Design review of an antibody Fv against a cyanobacterial cyclic nucleotide-binding protein

The binder covers a patch of short strands and adjoining loops on a cyclic nucleotide-binding protein from Cyanophyceae, a surface that mixes aliphatic, polar and charged residues. All structures and binding effects described here are computed, not measured.

Target sequence: MLNPVVTIEIFQKQAEPQIYTAGQIIFAEGQPGDFMFGIITGEINILVNGKVVETITSGDVFGTGVLVSIKNRTYTAIAKTECKLVSLDEKRFLFAVQETPMFALHVIKNYSERLSRLQHMV

Starting Fv: VH: QVQLVQSGAEVKKPGASVKVSCKASGYTFTDYGINWVRQATGQGLEWMGWMNPKDGKTGYAQKFQGRVTMTRNTSISTAYMELSSLRSEDTAVYYCARNNSPIGEAVIEGLAVWGQGTTVTVSS VL: QSVLTQPPSVSAAPGQKVTISCSGSSSPVFAVGVYWYQQLPGTAPKLLIYSNDDRPSGIPDRFSGSKSGTSATLGITGLQTGDEADYYCGTNGINTVLSTVFGGGTKLTVL

Co-folded model of the target and the binder:
């Protein structure tokens, strides 16, 4: 069963994953953006209102809101560790969905599992 | 008890260099970033840079790039800041400060532990 | 170096409350968080507030913080003469959480 990160790597523009060092800001709340991301290795902290609200890792995707008409980043993403990330812009995301429809289901599954975890933290 | 203890006051002439030390105790020195901040008399706080004690990696504020060097000696849990080509406007109190949380565990949450400050006076 | 703007001074009577503002120039300022520092006369700064509104252990709850967009506020209630100090806001750089930007500072006088 392929995770969505494998598909992102196949369809991304760059030949190789990008390396981010610990403490590096991937994107900041309130900024416009053009890319979603997938985590090959490492951990990413998700911040809202100055608080770490979750930590995500290999196989997770993030930053998809800007591809689905949410104009600005609604959270900050920071490399907790050194990370290897892959990315898609809107054009390549749509092409990946067109060529591999299961990719969309894999993205939905990833977010559905995260949403379930957050809902059980009551 | 977590603390940072700095070296004593310095008087320097223009064009000289100064090296301020900052000895850490009460925690694992290599787990937290060390920052240097200065404050001229009657003025605000000015961030100079940070240093990772584990690997010695640094990041300097643009204003000090080329004049500042931040180092450490992990065997004695001591950080150093050296500022070269001193001018009269470099007269200030120099602080070392440790980040609130360890590097790589969470977002850096401000500067929680401060040294007592080192007064550096640059005069002819 | 980013600019964070604070009023140069504020004053209030003992027992009253005061707010100190901190404004950034544009988003994404404060995206990681806002920090507040107290500097009593002749001493090193002390962390009062981190992550917008959290207090370190030992800081009384009459100190509070808030943030909205590019604006942040430190609130102090029940003012005491010992609160007379300089107050600085701070935040992280926009590229890495390891760099720091300070506001210009606000002198609080308790009259």
């Amino acid at each position: 069963m392929l995770n969505p990160v494998v598909t992102i790597e196949i369809f991304q523009k760059q030949a190789e994953p990008q390396i981010y060092t610990a403490g590096q800001i991937i994107f900041a709340e309130g900024q416009p953006g053009d890319f979603m991301f997938g985590i090959i290795t490492g951990e990413i902290n998700i911040l809202v209102n100055g608080k770490v609200v979750e930590t995500i890792t290999s196989g997770d995707v993030f930053g998809t809101g800007v591809l689905v008409s949410i104009k600005n980043r609604t959270y900050t993403a920071i490399a907790k560790t050194e990370c290897k990330l892959v990315s898609l812009d809107e054009k390549r995301f749509l092409f990946a969905v067109q060529e591999t429809p299961m990719f969309a289901l894999h993205v939905i599954k990833n977010y559905s599992e995260r949403l379930s975890r957050l809902q059980h933290m009551v | 008890q977590v603390q940072l203890v700095q070296s004593g006051a310095e008087v320097k002439k223009p064009g000289a260099s100064v090296k301020v030390s900052c000895k850490a105790s009460g925690y694992t020195f290599t787990d937290y970033g060390i920052n240097w901040v200065r404050q001229a008399t009657g003025q605000g706080l000015e961030w100079m840079g940070w240093m990772n004690p584990k690997d010695g990696k640094t990041g300097y504020a643009q204003k000090f790039q080329g004049r500042v060097t931040m180092t450490r000696n992990t065997s004695i849990s001591t950080a150093y800041m050296e500022l070269s080509s001193l001018r009269s406007e470099d007269t200030a109190v120099y602080y070392c400060a440790r980040n609130n949380s360890p590097i790589g565990e969470a977002v850096i949450e401000g500067l929680a532990v401060w040294g007592q400050g080192t007064t550096v006076t640059v005069s002819s | 170096q980013s600019v964070l703007t604070q009023p140069p001074s504020v004053s209030a009577a003992p027992g009253q409350k005061v707010t100190i503002s901190c404004s950034g120039s544009s988003s994404p300022v404060f995206a990681v968080g806002v920090y507040w520092y107290q500097q009593l006369p002749g001493t090193a700064p002390k962390l009062l507030i981190y992550s917008n509104d959290d207090r370190p252990s030992g800081i009384p709850d009459r100190f509070s913080g808030s943030k909205s967009g590019t604006s942040a506020t430190l609130g102090i209630t029940g003012l005491q003469t010992g609160d007379e100090a300089d107050y600085y806001c701070g935040t992280n750089g926009i590229n890495t959480v390891l760099s720091t930007v300070f506001g210009g500072g606000t002198k609080l006088t308790v009259l």

Numbering is sequential along each chain and follows no antibody scheme. Binder residues are marked heavy or light, and each round is compared with the parent, the best design so far.

Round 1 makes light V32Y/D53S. The valine, in CDR-L1, rests against target Ile78, and the aspartate, in CDR-L2, forms a salt bridge with target Lys51. The calculation strongly disfavors the pair and cannot place the variant reliably. Crowding by the tyrosine, loss of the charge pair, or both could be responsible.

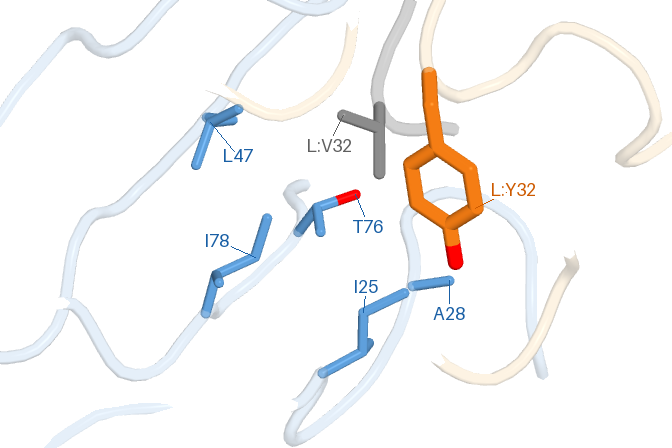
Light V32Y, with the old side chain gray and the new one orange, near target Ile25, Leu47 and Ile78 in blue. Dashes in these pictures mark polar contacts in a single prediction; only those that persist from model to model count as bonds in the text.

Round 2 tries light A31R in CDR-L1, where the alanine touches target Ala28 and its backbone hydrogen-bonds to target Thr76. Predicted binding is about the same, and the parent stays. Arginine keeps both contacts, suggesting that its extra length and charge add little.

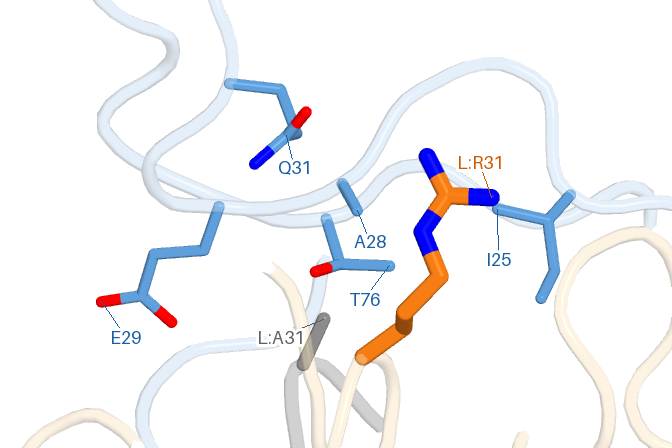
Light A31R beside target Ala28, Glu29 and Thr76.

Round 3 combines heavy G104D in CDR-H3 with light S27L in CDR-L1. The glycine only grazes target Lys80, as the serine does target Gln31. This variant is a better predicted binder and becomes the parent. The aspartate remains peripheral, while the leucine lies against target Gly30 and Gln31, and light Pro28 and Ala31 give up packing on that loop. The leucine's larger nonpolar surface may explain the gain, but neither mutation is tested alone.

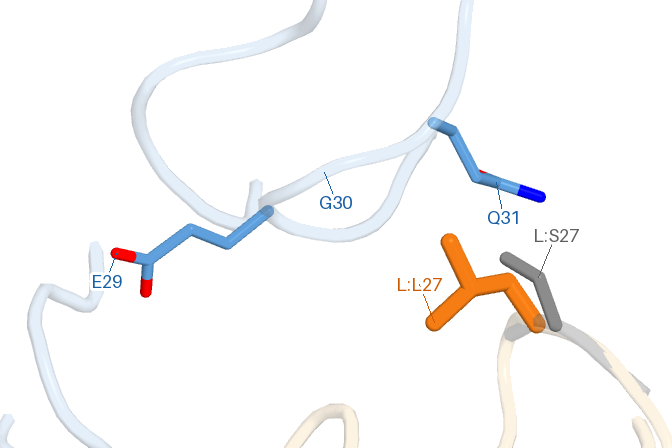
Light S27L near target Gly30 and Gln31, with the old binder laid onto the new pose.

Round 4 introduces light D53G/G93Y. The aspartate hydrogen-bonds to target Asn49 and pairs with target Lys51, while the glycine, in CDR-L3, brushes target Ile25. The result is a far poorer predicted binder, with no dependable model of the complex. The lost polar contacts may matter, or a ring may not fit where glycine sits.

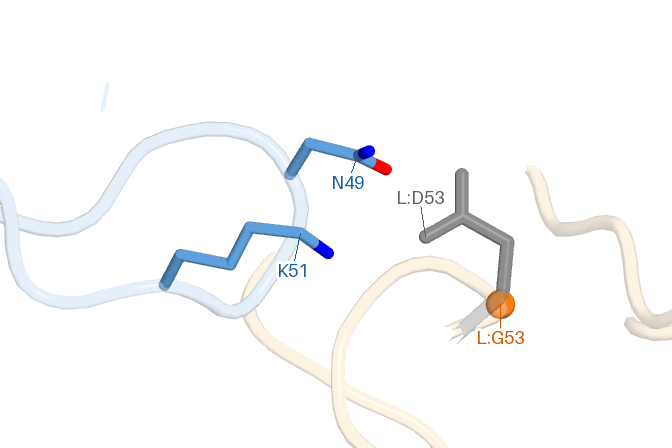
Light D53G near target Asn49 and Lys51, with the variant laid onto the parent's pose.

Round 5 changes CDR-L3 with light N95Q/S99D. The asparagine shares a backbone-to-backbone hydrogen bond with target Ile25, and the serine has no consistent contact with the target. The calculation favors the pair, so both mutations carry forward. The glutamine merely skims target Gly23, Gln24 and Ile25, and the aspartate finds no lasting partner, so the contacts do not explain the gain.

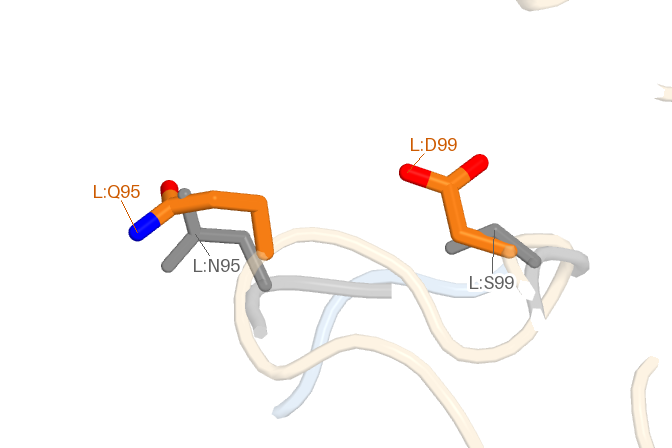
Light N95Q/S99D, with no target residue close enough to draw.

Round 6 tests light S51I in CDR-L2. The serine sits against target Gly50 and hydrogen-bonds to its backbone, while its own backbone bonds to target Lys51. The mutation is disfavored by the calculation. Isoleucine still touches the glycine but makes neither bond. Light Asn52 also loses its bonds to target Asn49, and light Asp53 its salt bridge, so a branched nonpolar side chain appears to unsettle the surrounding polar network.

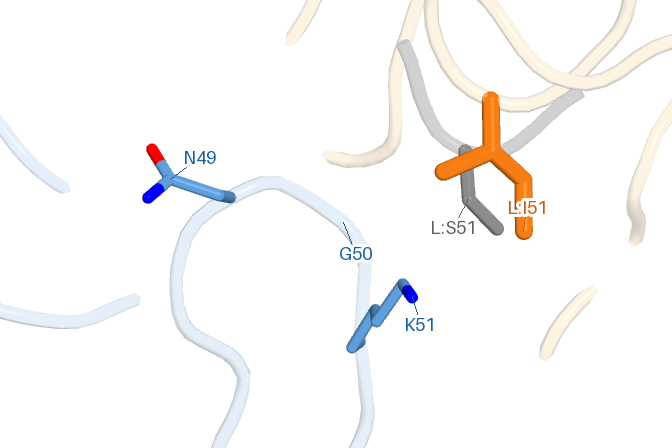
Light S51I beside target Asn49, Gly50 and Lys51.

Round 7 pairs light S51K, at that same serine, with heavy V107L, where the CDR-H3 valine meets target Val52. The variant is a poorer predicted binder. Leucine reaches target Leu47 as well as Val52, and lysine keeps the backbone bond to target Lys51 but lacks the bond to target Gly50. Both serine replacements lose that bond, making it a plausible cause, although the leucine's effect is not isolated.

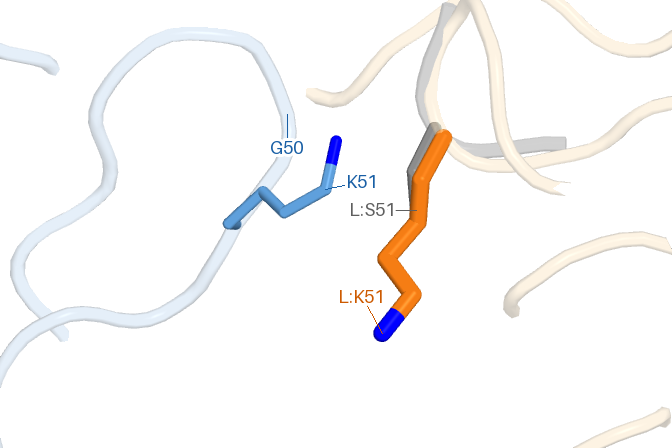
Light S51K next to target Gly50 and Lys51.

Round 8 makes heavy E105Y with light V32Y. In the parent, the CDR-H3 glutamate bonds through its backbone to target Asn45, and the valine lightly contacts target Leu47, Gly50 and Ile78. The combination is heavily disfavored by the calculation, and its placement on the target is uncertain. Both variants carrying light V32Y fare alike, which suggests too little room for the ring, though each has a second mutation.

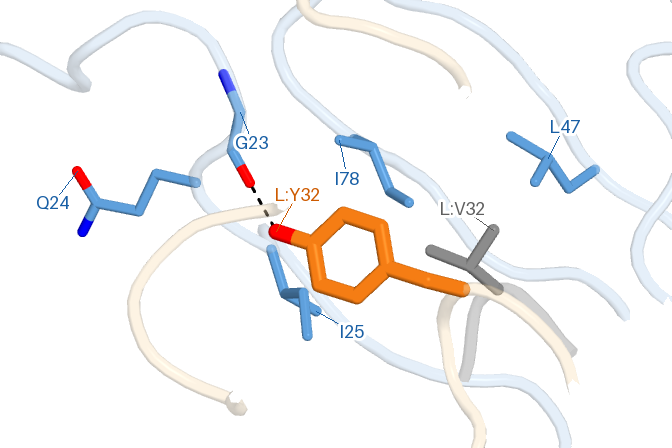
Light V32Y among target Ile25, Leu47 and Ile78.

Round 9 puts in two aspartates, heavy E105D and light G93D, replacing the glutamate bonded to target Asn45 and the glycine at the edge of target Ile25. A much poorer predicted binder results, with no trustworthy bound arrangement. The shorter acid may lack reach, or CDR-L3 may need glycine's small size and flexibility, which would also fit round 4.

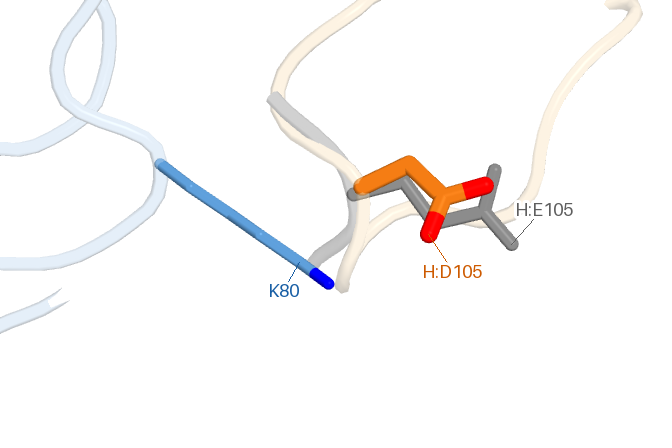
Heavy E105D near target Lys80.

Round 10 tries light P28Q/D54T. The CDR-L1 proline grazes target Ala28 and Gln31, and the CDR-L2 aspartate forms a salt bridge with target Lys51. The calculation disfavors this variant. Glutamine takes over the contact with target Gln31 from light Leu27, light Ala31 regains target Ala28, and threonine hardly reaches the lysine. The rearranged packing probably fails to repay the lost charge pair.

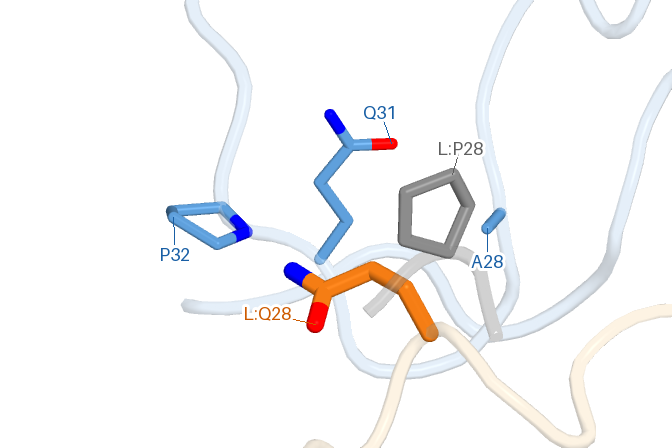
Light P28Q beside target Ala28, Gln31 and Pro32.

Round 11 replaces the same proline and salt-bridging aspartate with light P28S/D54W. It too gives a poorer predicted binder. Serine contacts target Gln31 and tryptophan lies against target Lys51, while light Leu27 loses its packing on target Gly30 and Gln31. Both rounds remove an acid and disturb the leucine, so either effect could account for the decline.

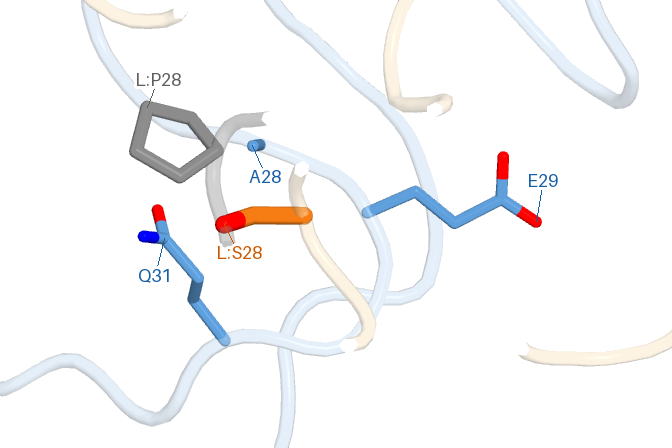
Light P28S beside target Ala28, Glu29 and Gln31.

Round 12 makes heavy A106M in CDR-H3, where the alanine touches target Lys80. The mutation is favored by the calculation and joins the parent. Methionine keeps that contact and extends to target Ala22 and Gly23. The gain belongs to this mutation alone, probably because the long, flexible side chain covers surface that a methyl group cannot reach.

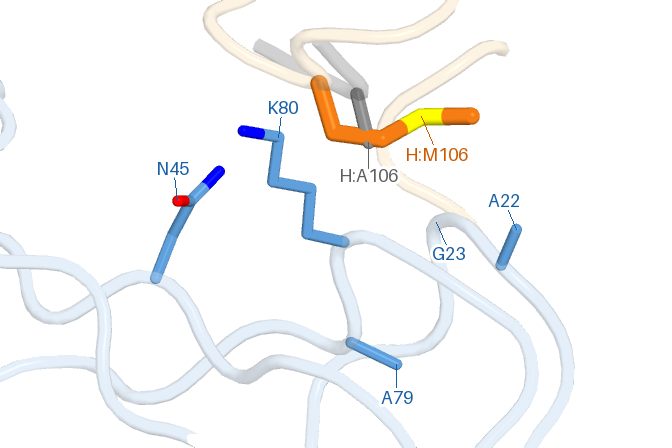
Heavy A106M among target Ala22, Gly23 and Lys80.

Round 13 tests light L27I/V97P. The leucine lies on target Gly30 and Gln31. The valine, in CDR-L3, nestles against target Gly23, Ile25 and Ile78 and shares a backbone hydrogen bond with that glycine. The calculation strongly disfavors the pair. Isoleucine preserves the leucine's contacts, but proline keeps only the packing against target Gly23, and light Thr96 loses its own bond to that residue. Proline has no amide hydrogen to donate, making it the likelier cause.

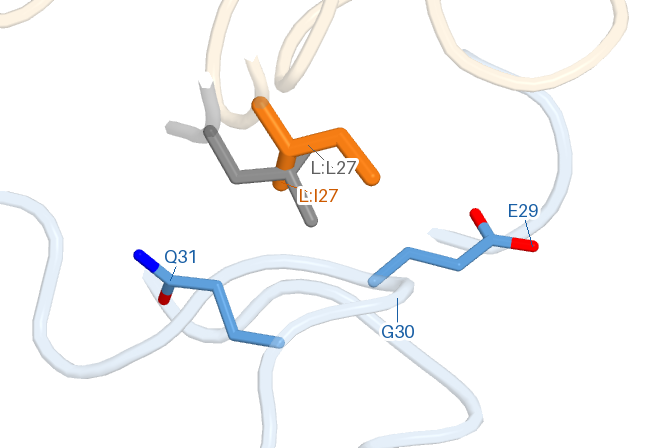
Light L27I near target Glu29, Gly30 and Gln31.

Round 14 makes light I94E/V97P, changing the same valine and a CDR-L3 isoleucine that just reaches target Ile25. This is a far poorer predicted binder than the parent. Glutamate makes no stable target contact, and the losses around the proline recur. The same pattern with a different companion mutation strengthens the case against proline here.

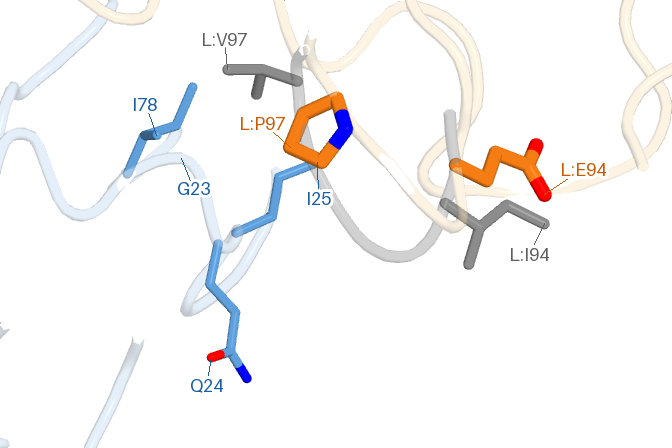
Light I94E/V97P near target Gly23, Ile25 and Ile78.

The best design overall comes from round 12 and carries heavy G104D/A106M and light S27L/N95Q/S99D. It is a far better predicted binder than the start, and its interface is modelled with confidence.

Final Fv: VH: QVQLVQSGAEVKKPGASVKVSCKASGYTFTDYGINWVRQATGQGLEWMGWMNPKDGKTGYAQKFQGRVTMTRNTSISTAYMELSSLRSEDTAVYYCARNNSPIDEMVIEGLAVWGQGTTVTVSS VL: QSVLTQPPSVSAAPGQKVTISCSGSSLPVFAVGVYWYQQLPGTAPKLLIYSNDDRPSGIPDRFSGSKSGTSATLGITGLQTGDEADYYCGTNGIQTVLDTVFGGGTKLTVL

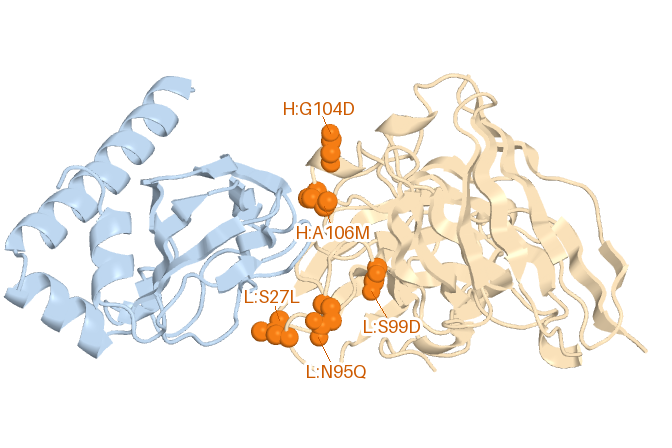
The final complex, with the target pale blue, the binder pale orange and the side chains that differ from the start as orange spheres.

On this target, the predictions favor a polar CDR-L2: light Ser51 and Asn52 hydrogen-bonding to target Gly50 and Asn49, and light Asp53 and Asp54 pairing with target Lys51. In CDR-L3 they favor light Thr96 and Val97 bonding to the backbone of target Gly23, with the valine also covering target Ile25 and Ile78. Longer nonpolar side chains suit the flanks, namely heavy Met106 across target Ala22, Gly23 and Lys80 and, less certainly, light Leu27 on target Gly30 and Gln31. Heavy Glu105 adds a salt bridge to target Lys80 in the final model, while heavy Val107 and light Val32 meet target Val52 and Leu47, respectively.

The predictions argue against a large side chain at light 51 and proline at light 97. On the weaker evidence of paired mutations, they also discourage tyrosine at light 32, removing either CDR-L2 acid, and replacing light Pro28, light Gly93 or heavy Glu105.